An arginine on a loop of the target, an exonuclease domain-containing protein from Gammaproteobacteria, offers a binder both a positive charge and a long side chain to rest against. Nearby lie other arginines and the largely hydrophobic face of the target's N-terminal helix.

Target sequence: MTGLIDRVGHVAERLLHPTTHDVLDAAMDQRMVIVDVETTGLDVRRDDLLAIGAVSIQAGRLQLGDAFSVLMDADTTPSPHNMLVHRLTPRLLRGGAPPREALDAFLDFAGHAPLLAYHAPFDAAVLRRAVLKAEHRLIRPVWLDVAEWALMLAPELGPHMPSLDDALNHFDIPLSDRHDALADATATAWLALKLLSLTEAEEPLTLHELRRRLRRHRVLRRWRS

Starting design, a three-helix minibinder of 88 residues: GIFKNDKEAQEYIKKMQKLMKENKNDADKMLELIRKLLTTLFMDSMLRAAAQAPDYDEPSDTAALLDFLEDLMKDAKEEIEREIKKRQ

Computed backbone of the complex, before any changes:
């Protein structure tokens, strides 16, 4: 009983001080981290995090020496039905890192950088839940949704949210060998650099302004649907 | 926020832990106290985040909390009931 009361107290203390990012009015030449996660399925509540891949961009360029990749030691082995979909095997999952160590390493890699992802609400929900489960603390990084950004600049990709492949084809980004989270994060980084170049050609851009535009675009899109 | 400062929040945590110790043989009261503590601290955190960031995504945080709390309360209930039975 005393052990439970102490553990609940530790959880409460961790919730009091969530991890946040103070990235206000920052220019788009700052370090930004592109993330992709692999899961056992699409149900954030039921499915486990299997892998995290990430790369960084800075000053309008992909930072080739600044990449992260980890396989997770998941609490559950993927079902046989899911193995073919994810191209992951139980052997690969057995060699993964414990969730706490993998998540700590990712959070250290990300630092205070804004996080970009293709369909960012999914990646955000997966990572938030994983950190809450493993570490009993809340993270609130700054997120940018590259899919929403692509749709904002190319409405003909709509009205439904485009796949990564559709967006890559539309913006003439020729990446064909994508079989893991790091490869998907890299492809998303090239897309983000293209979108950034197109957006800044019209006017200078800050992180705050891009976030505001993306949120407004998402709200209006949901209103029309 | 709910709390004026960190000291007030820490005093609330200690107060709630004391109440849990005083009610360690009452599973329903223990679970009520755990839920109240964690939801109060999370609500304080959400209110502070919303005040600092107008584009804060409160519904996503709330969904994550509710799922986390459901799992934690299930595990806590099993542990409390086991510990009470052990003392009988």
């Amino acid at each position: 009983m005393t052990g439970l009361i102490d553990r609940v107290g530790h959880v409460a203390e961790r919730l009091l001080h969530p991890t946040t990012h103070d990235v206000l009015d920052a220019a788009m030449d700052q370090r930004m981290v592109i993330v992709d996660v692999e899961t056992t399925g699409l149900d954030v509540r039921r499915d486990d995090l299997l892998a995290i891949g990430a790369v960084s961009i800075q000053a309008g360029r992909l930072q080739l020496g600044d990449a992260f990749s980890v396989l997770m030691d998941a609490d559950t082995t993927p079902s046989p039905h899911n193995m073919l979909v994810h191209r992951l095997t139980p052997r690969l999952l057995r060699g993964g890192a414990p969730p706490r160590e993998a998540l700590d390493a990712f959070l250290d890699f990300a630092g205070h950088a804004p996080l970009l992802a293709y369909h960012a609400p999914f990646d955000a929900a997966v990572l938030r839940r994983a950190v809450l489960k493993a570490e009993h603390r809340l993270i609130r990084p700054v997120w940018l949704d590259v899919a929403e950004w692509a749709l904002m600049l190319a409405p003909e990709l709509g009205p439904h949210m485009p796949s990564l492949d559709d967006a890559l084809n539309h913006f003439d980004i020729p990446l064909s060998d994508r079989h893991d989270a790091l490869a998907d994060a890299t492809a998303t980084a090239w897309l983000a650099l293209k979108l950034l170049s197109l957006t800044e050609a019209e006017e200078p851009l800050t992180l705050h302004e891009l976030r505001r535009r993306l949120r407004r675009h998402r709200v209006l899109r949901r209103w029309r649907s | 926020g709910i709390f004026k400062n960190d000291k007030e929040a820490q005093e609330y945590i200690k107060k709630m832990q004391k109440l849990m110790k005083e009610n360690k043989n009452d599973a329903d009261k223990m679970l009520e106290l755990i839920r109240k503590l964690l939801t109060t601290l999370f609500m304080d955190s959400m209110l502070r985040a919303a005040a600092q960031a107008p584009d804060y995504d409160e519904p996503s945080d709330t969904a994550a909390l509710l799922d986390f709390l459901e799992d934690l309360m299930k595990d806590a209930k099993e542990e409390i009931e086991r510990e009470i039975k052990k003392r009988q």

All structures and effects on binding are computed, not measured, and reflect how a structure prediction model judges the interface. Each round makes replacements in the parent, the best binder design so far.

## Round 1

What do I13W, R48A and S60W do together?

Result: The variant is a far poorer predicted binder. In the parent, Ile13 rests on target Ala12 and Glu13, while Arg48 and Ser60 hydrogen-bond to the target's Leu16 backbone and Arg128, respectively. The variant cannot be placed reliably, perhaps owing to crowding and lost bonds.

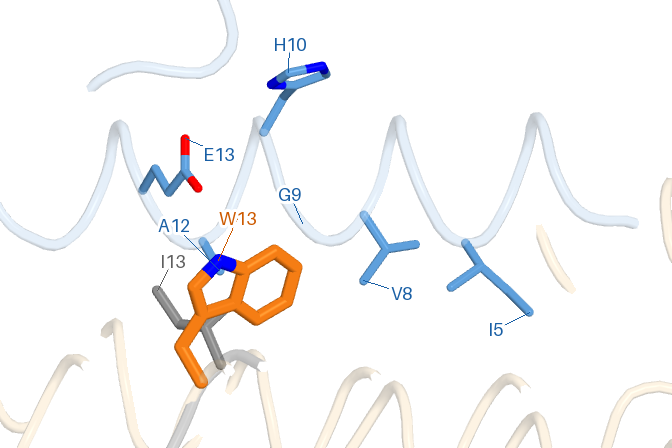
I13W overlaid on the parent's pose near target Ala12 and Glu13, with the old side chain gray, the new orange and target residues blue. Each close-up shows one of several predicted models, with close polar atoms joined by dashes; the text counts only contacts that most of the models share.

## Round 2

How do L41K and S60F fare?

Result: They are expected to hurt badly, leaving no dependable pose. Binder Leu41, on helix 2, covers target Ala12 and Leu16, where lysine may bury a charge. Phenylalanine also lacks the hydroxyl that bonds to target Arg128.

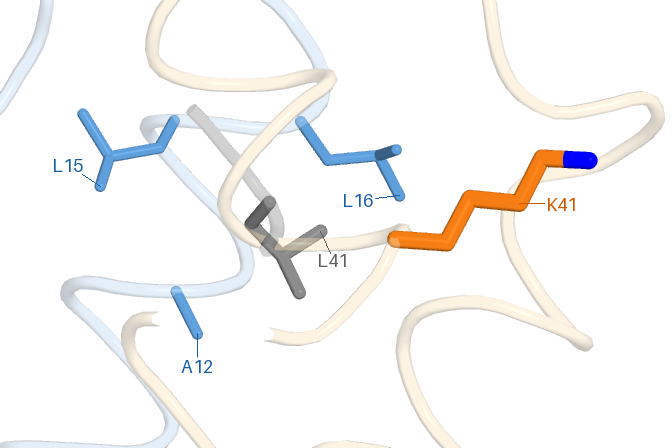
L41K overlaid on the parent's pose beside target Ala12 and Leu16.

## Round 3

What follows from L41W, S45Y and A49D?

Result: Predicted binding is far poorer, and the placement uncertain. The parent's small Ser45 and Ala49 both meet target Arg140. Aspartate could complement that charge, but the new rings may hold helix 2 away.

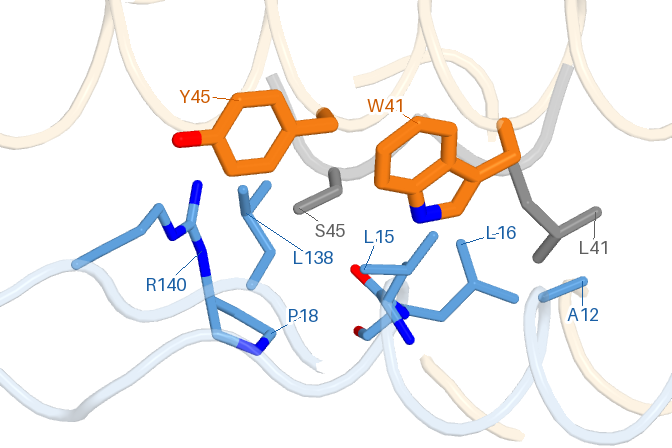
L41W and S45Y near target Leu16 and Arg140.

## Round 4

Do M20K and F68L help or hurt?

Result: They are expected to hurt greatly. The parent's Met20 touches target Ile5 and Val8, and its Phe68 sits among target Val11, Leu132 and His136. Weakened hydrophobic packing is plausible, though no reliable pose confirms it.

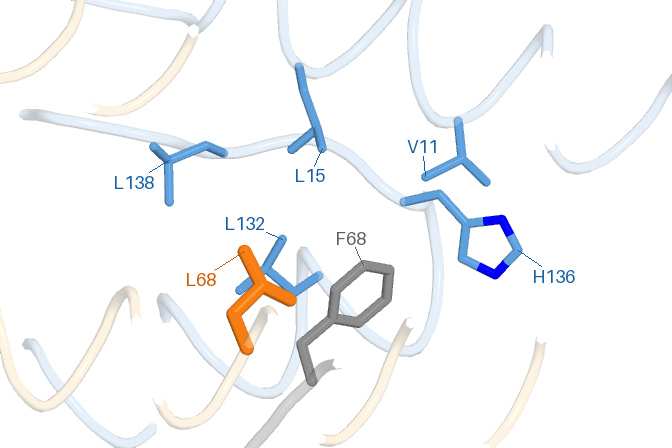
F68L overlaid on the parent's pose among target Val11, Leu132 and His136.

## Round 5

What about D67E and L72Y, on helix 3?

Result: Predicted binding is about unchanged, so the parent stays. Binder Tyr72 keeps leucine's contact with target Val11 and adds Val8 and His136. Losses may offset this: binder Glu67 retains the salt bridge to target Arg129 but not Arg45, and binder Ala76 leaves target Leu4.

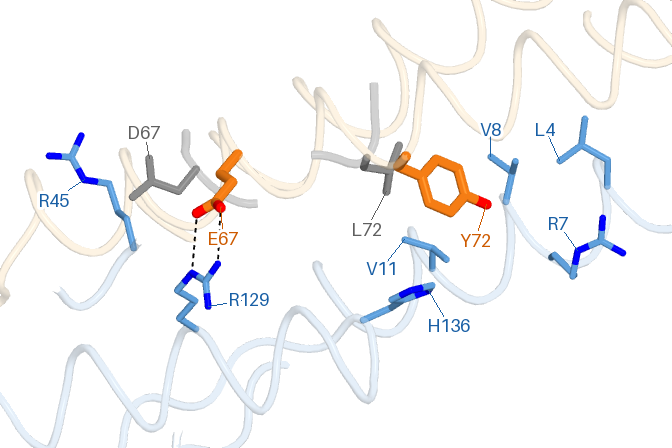
L72Y and D67E with target Val11, Arg129 and His136.

## Round 6

How does F42Q with D55Y compare?

Result: It is a poorer predicted binder, with no settled pose. Glutamine may suit target Leu138 less than phenylalanine does, and tyrosine removes the charge that pairs the binder's loop with target Arg211.

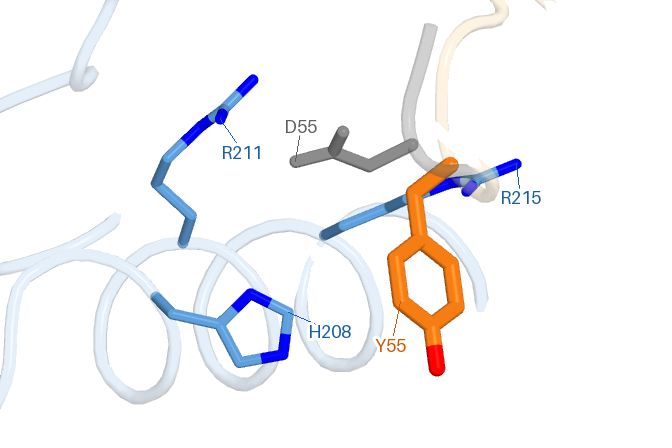
D55Y overlaid on the parent's pose near target Arg211 and Arg215.

## Round 7

What happens with M20D and L41Y?

Result: The pair is expected to hurt severely. The geometry is unresolved, but aspartate would put charge against the target's nonpolar Ile5 and Val8, and tyrosine may crowd its Ala12 and Leu16.

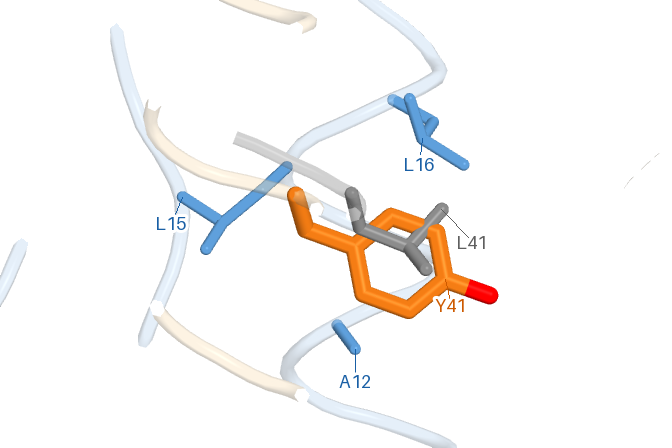
L41Y beside target Ala12, Leu15 and Leu16.

## Round 8

What is the effect of Q10K and S45W?

Result: The design is a poorer predicted binder and docks uncertainly. The parent's Gln10 only grazes target Glu13 and Leu16, whereas its Ser45 hydrogen-bonds to target Arg140. Tryptophan may disrupt that bond, though either replacement could be responsible.

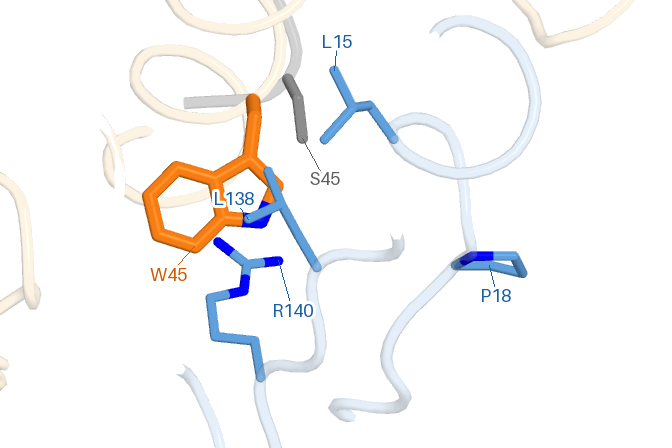
S45W near target Pro18 and Arg140.

## Round 9

How do A9V, D55Y and E70F perform?

Result: They are expected to hurt, and no trustworthy pose emerges. Valine adds bulk facing target Leu16. The aromatic residues replace acids paired with target Arg211 and Arg45, probably sacrificing electrostatic attraction.

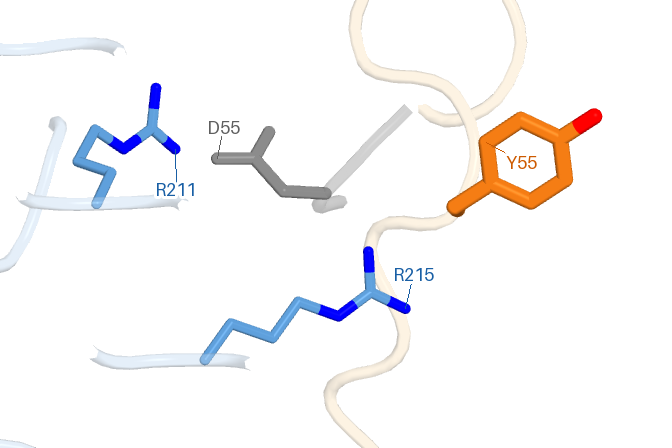
D55Y superimposed on the parent's pose by target Arg211 and Arg215.

## Round 10

What comes of I13F, Y56E and D67W?

Result: Predicted binding is poorer, with the arrangement unclear. Phenylalanine may crowd target Ala12 and Glu13, glutamate removes the ring lying against target Arg140, and tryptophan cannot form salt bridges with target Arg45 and Arg129.

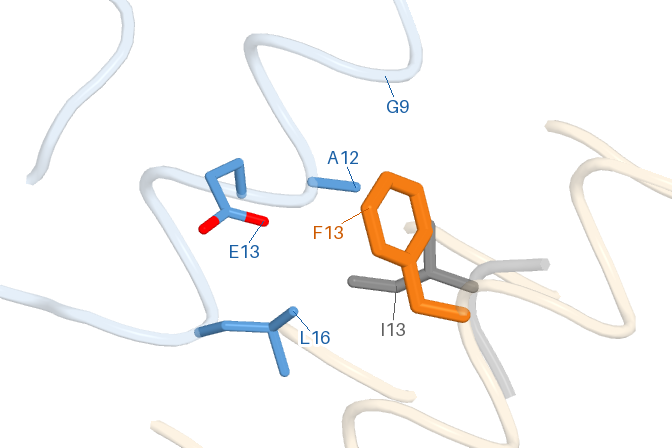
I13F beside target Ala12 and Glu13.

## Round 11

Where do Q10T, F42Y and R48W lead?

Result: They give a poorer predicted binder whose contacts cannot be read reliably. Possible costs are a hydroxyl against target Leu138 and loss of the binder arginine's bond to the target's Leu16 backbone.

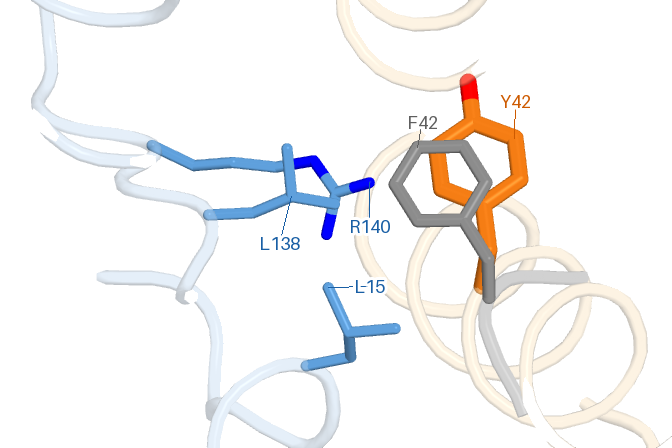
F42Y near target Leu15, Leu138 and Arg140.

## Round 12

Do K21A, Y56F and D61G help or hurt?

Result: They are expected to hurt. No firm pose explains why, but they remove groups that touch target Ile5, hydrogen-bond to target Arg140, and pair with target Arg128 and Arg140, respectively. Glycine may also loosen helix 3.

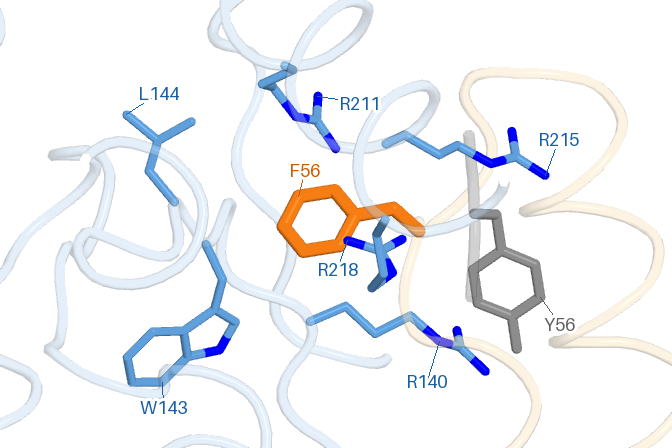
Y56F overlaid on the parent's pose near target Arg140.

## Round 13

What do D67E and F68Y do?

Result: The variant is a better predicted binder and becomes the parent. Binder Tyr68 preserves the ring's packing against target Val11, Leu132 and His136 and adds a hydrogen bond to that histidine. Binder Glu67 still pairs with target Arg129 but now merely touches Arg45. The new bond may explain the gain, although neither replacement is tested alone.

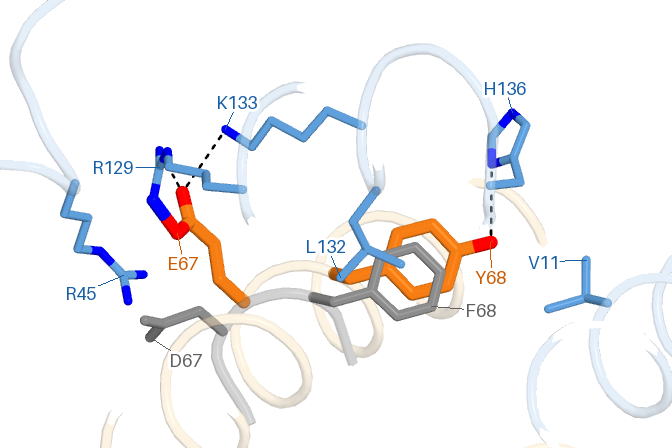
F68Y and D67E with target Arg45, Arg129 and His136.

## Round 14

How do L41S and A53D fare?

Result: They are expected to help greatly, and both carry forward. Binder Ser41 still touches target Ala12 and Leu16, while Asp53, at a previously unengaged loop position, forms a salt bridge with target Arg211. Binder Phe3 now reaches target Leu16, and binder Gln10 hydrogen-bonds to target Glu13, though binder Asp6 also nears that like charge. A closer fit and the added salt bridge may both contribute.

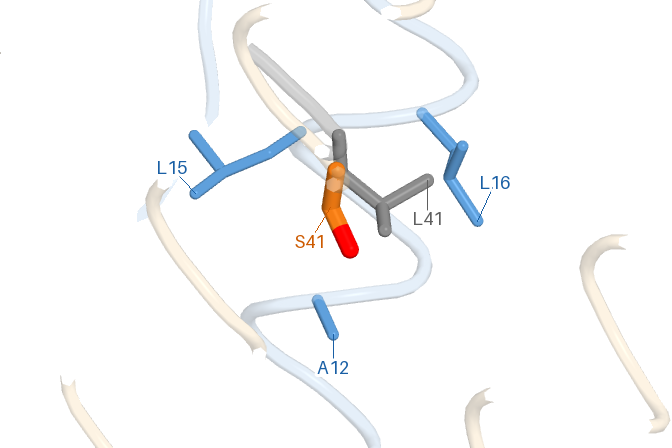
L41S beside target Ala12, Leu15 and Leu16.

## Round 15

What follows from S45Y and D61Y?

Result: Predicted binding is far poorer. Binder Tyr45 touches target Pro18 and Arg140 but loses serine's hydrogen bonds to Arg140 and the Leu15 backbone. Binder Tyr61 lies against target Arg128 and Leu138 without aspartate's salt bridges. Packing apparently cannot substitute for these polar links.

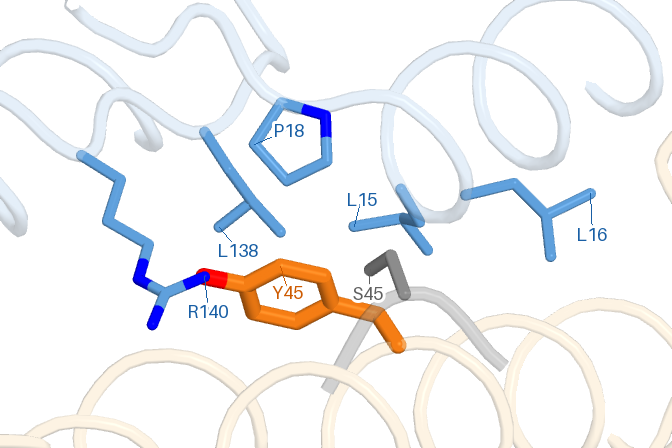
S45Y among target Leu15, Pro18 and Arg140.

## Round 16

What is the effect of F3Y and M20Q?

Result: They are expected to hurt sharply, leaving the pose in doubt. Both add polarity at hydrophobic contacts, with target Leu16 and Ile5 respectively, which may make burial less favorable.

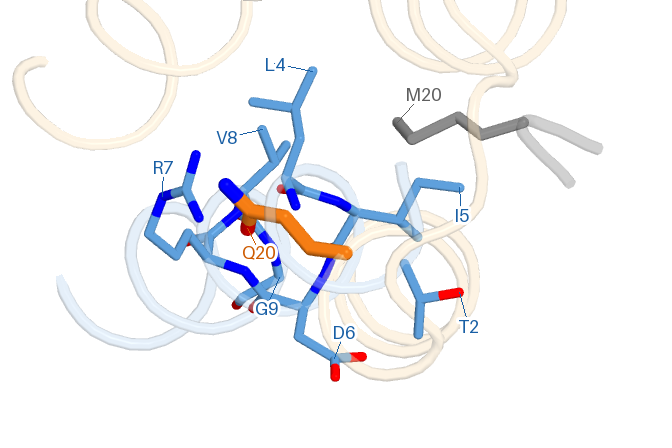
M20Q overlaid on the parent's pose near target Ile5 and Val8.

## Round 17

How does L65F with Y68F compare?

Result: It is a far poorer predicted binder. Binder Phe65 touches target Leu15 as leucine does, and binder Phe68 keeps its packing but cannot hydrogen-bond to target His136. Binder Asp6 also loses its bond to target His17. These missing bonds may account for the drop.

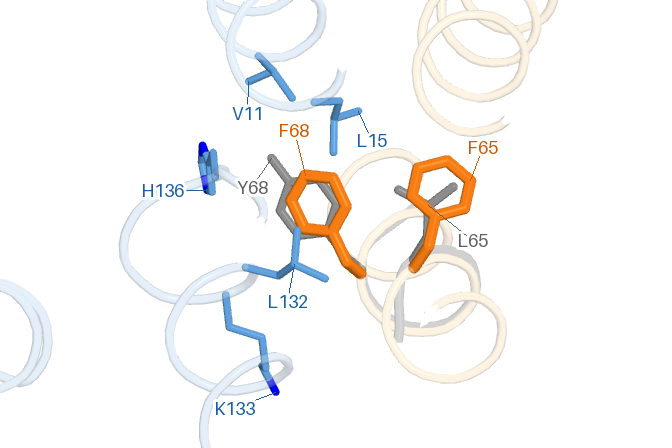
Y68F and L65F with target Leu15 and His136.

## Round 18

What happens with D61E, L65F and E67T?

Result: They are expected to help and are kept. Binder Glu61 retains the salt bridge to target Arg140 and gains contact with Leu138, binder Phe65 stays on target Leu15, and binder Ile13 regains target Glu13. Yet salt bridges to target Arg128 and Arg129 disappear, as does binder Tyr56's hydrogen bond to target Arg140, so the contacts do not readily explain the gain. Tolerance of L65F here suggests that Y68F is the costlier change in round 17.

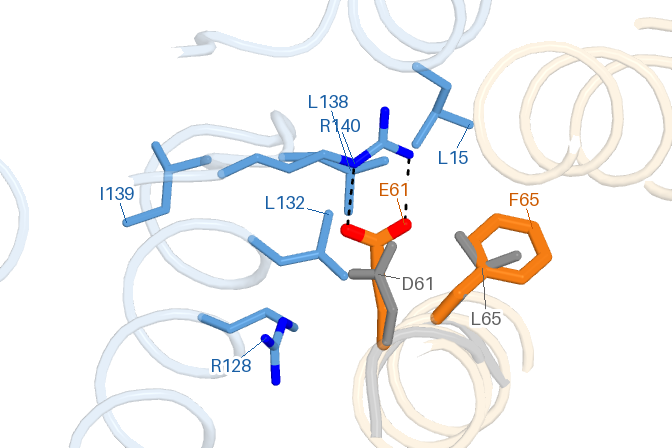
D61E and L65F with target Leu15, Leu138 and Arg140.

## What the predictions favor

The best design overall comes from round 18: GIFKNDKEAQEYIKKMQKLMKENKNDADKMLELIRKLLTTSFMDSMLRAAAQDPDYDEPSETAAFLTYLEDLMKDAKEEIEREIKKRQ

It carries L41S, A53D, D61E, L65F, D67T and F68Y and is a far better predicted binder than the start, with a confidently modelled interface.

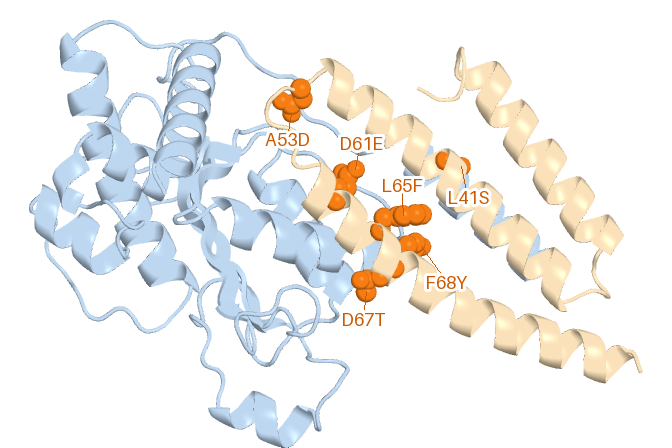
The final complex, with the target pale blue, the binder pale orange and side chains changed from the start as orange spheres.

Because replacements always come in groups, preferences at single positions are inferences. Along the target's N-terminal helix, the predictions favor hydrophobic binder residues at 3, 13, 20, 38 and 65, with Phe42 against target Leu138. They favor small serines at binder positions 41 and 45, the latter hydrogen-bonding to target Arg140, and tyrosine at 68 to pack against and bond with target His136. Acids suit binder position 61, facing target Arg140, and loop positions 53 and 55, facing the target's Arg211, Arg215 and Arg218 cluster. The acid at binder position 67 appears dispensable.

On the binder, the predictions disfavor large rings at 13, 41, 45 and 60, polar or charged side chains at 20, and loss of the negative charge at 55 or 61.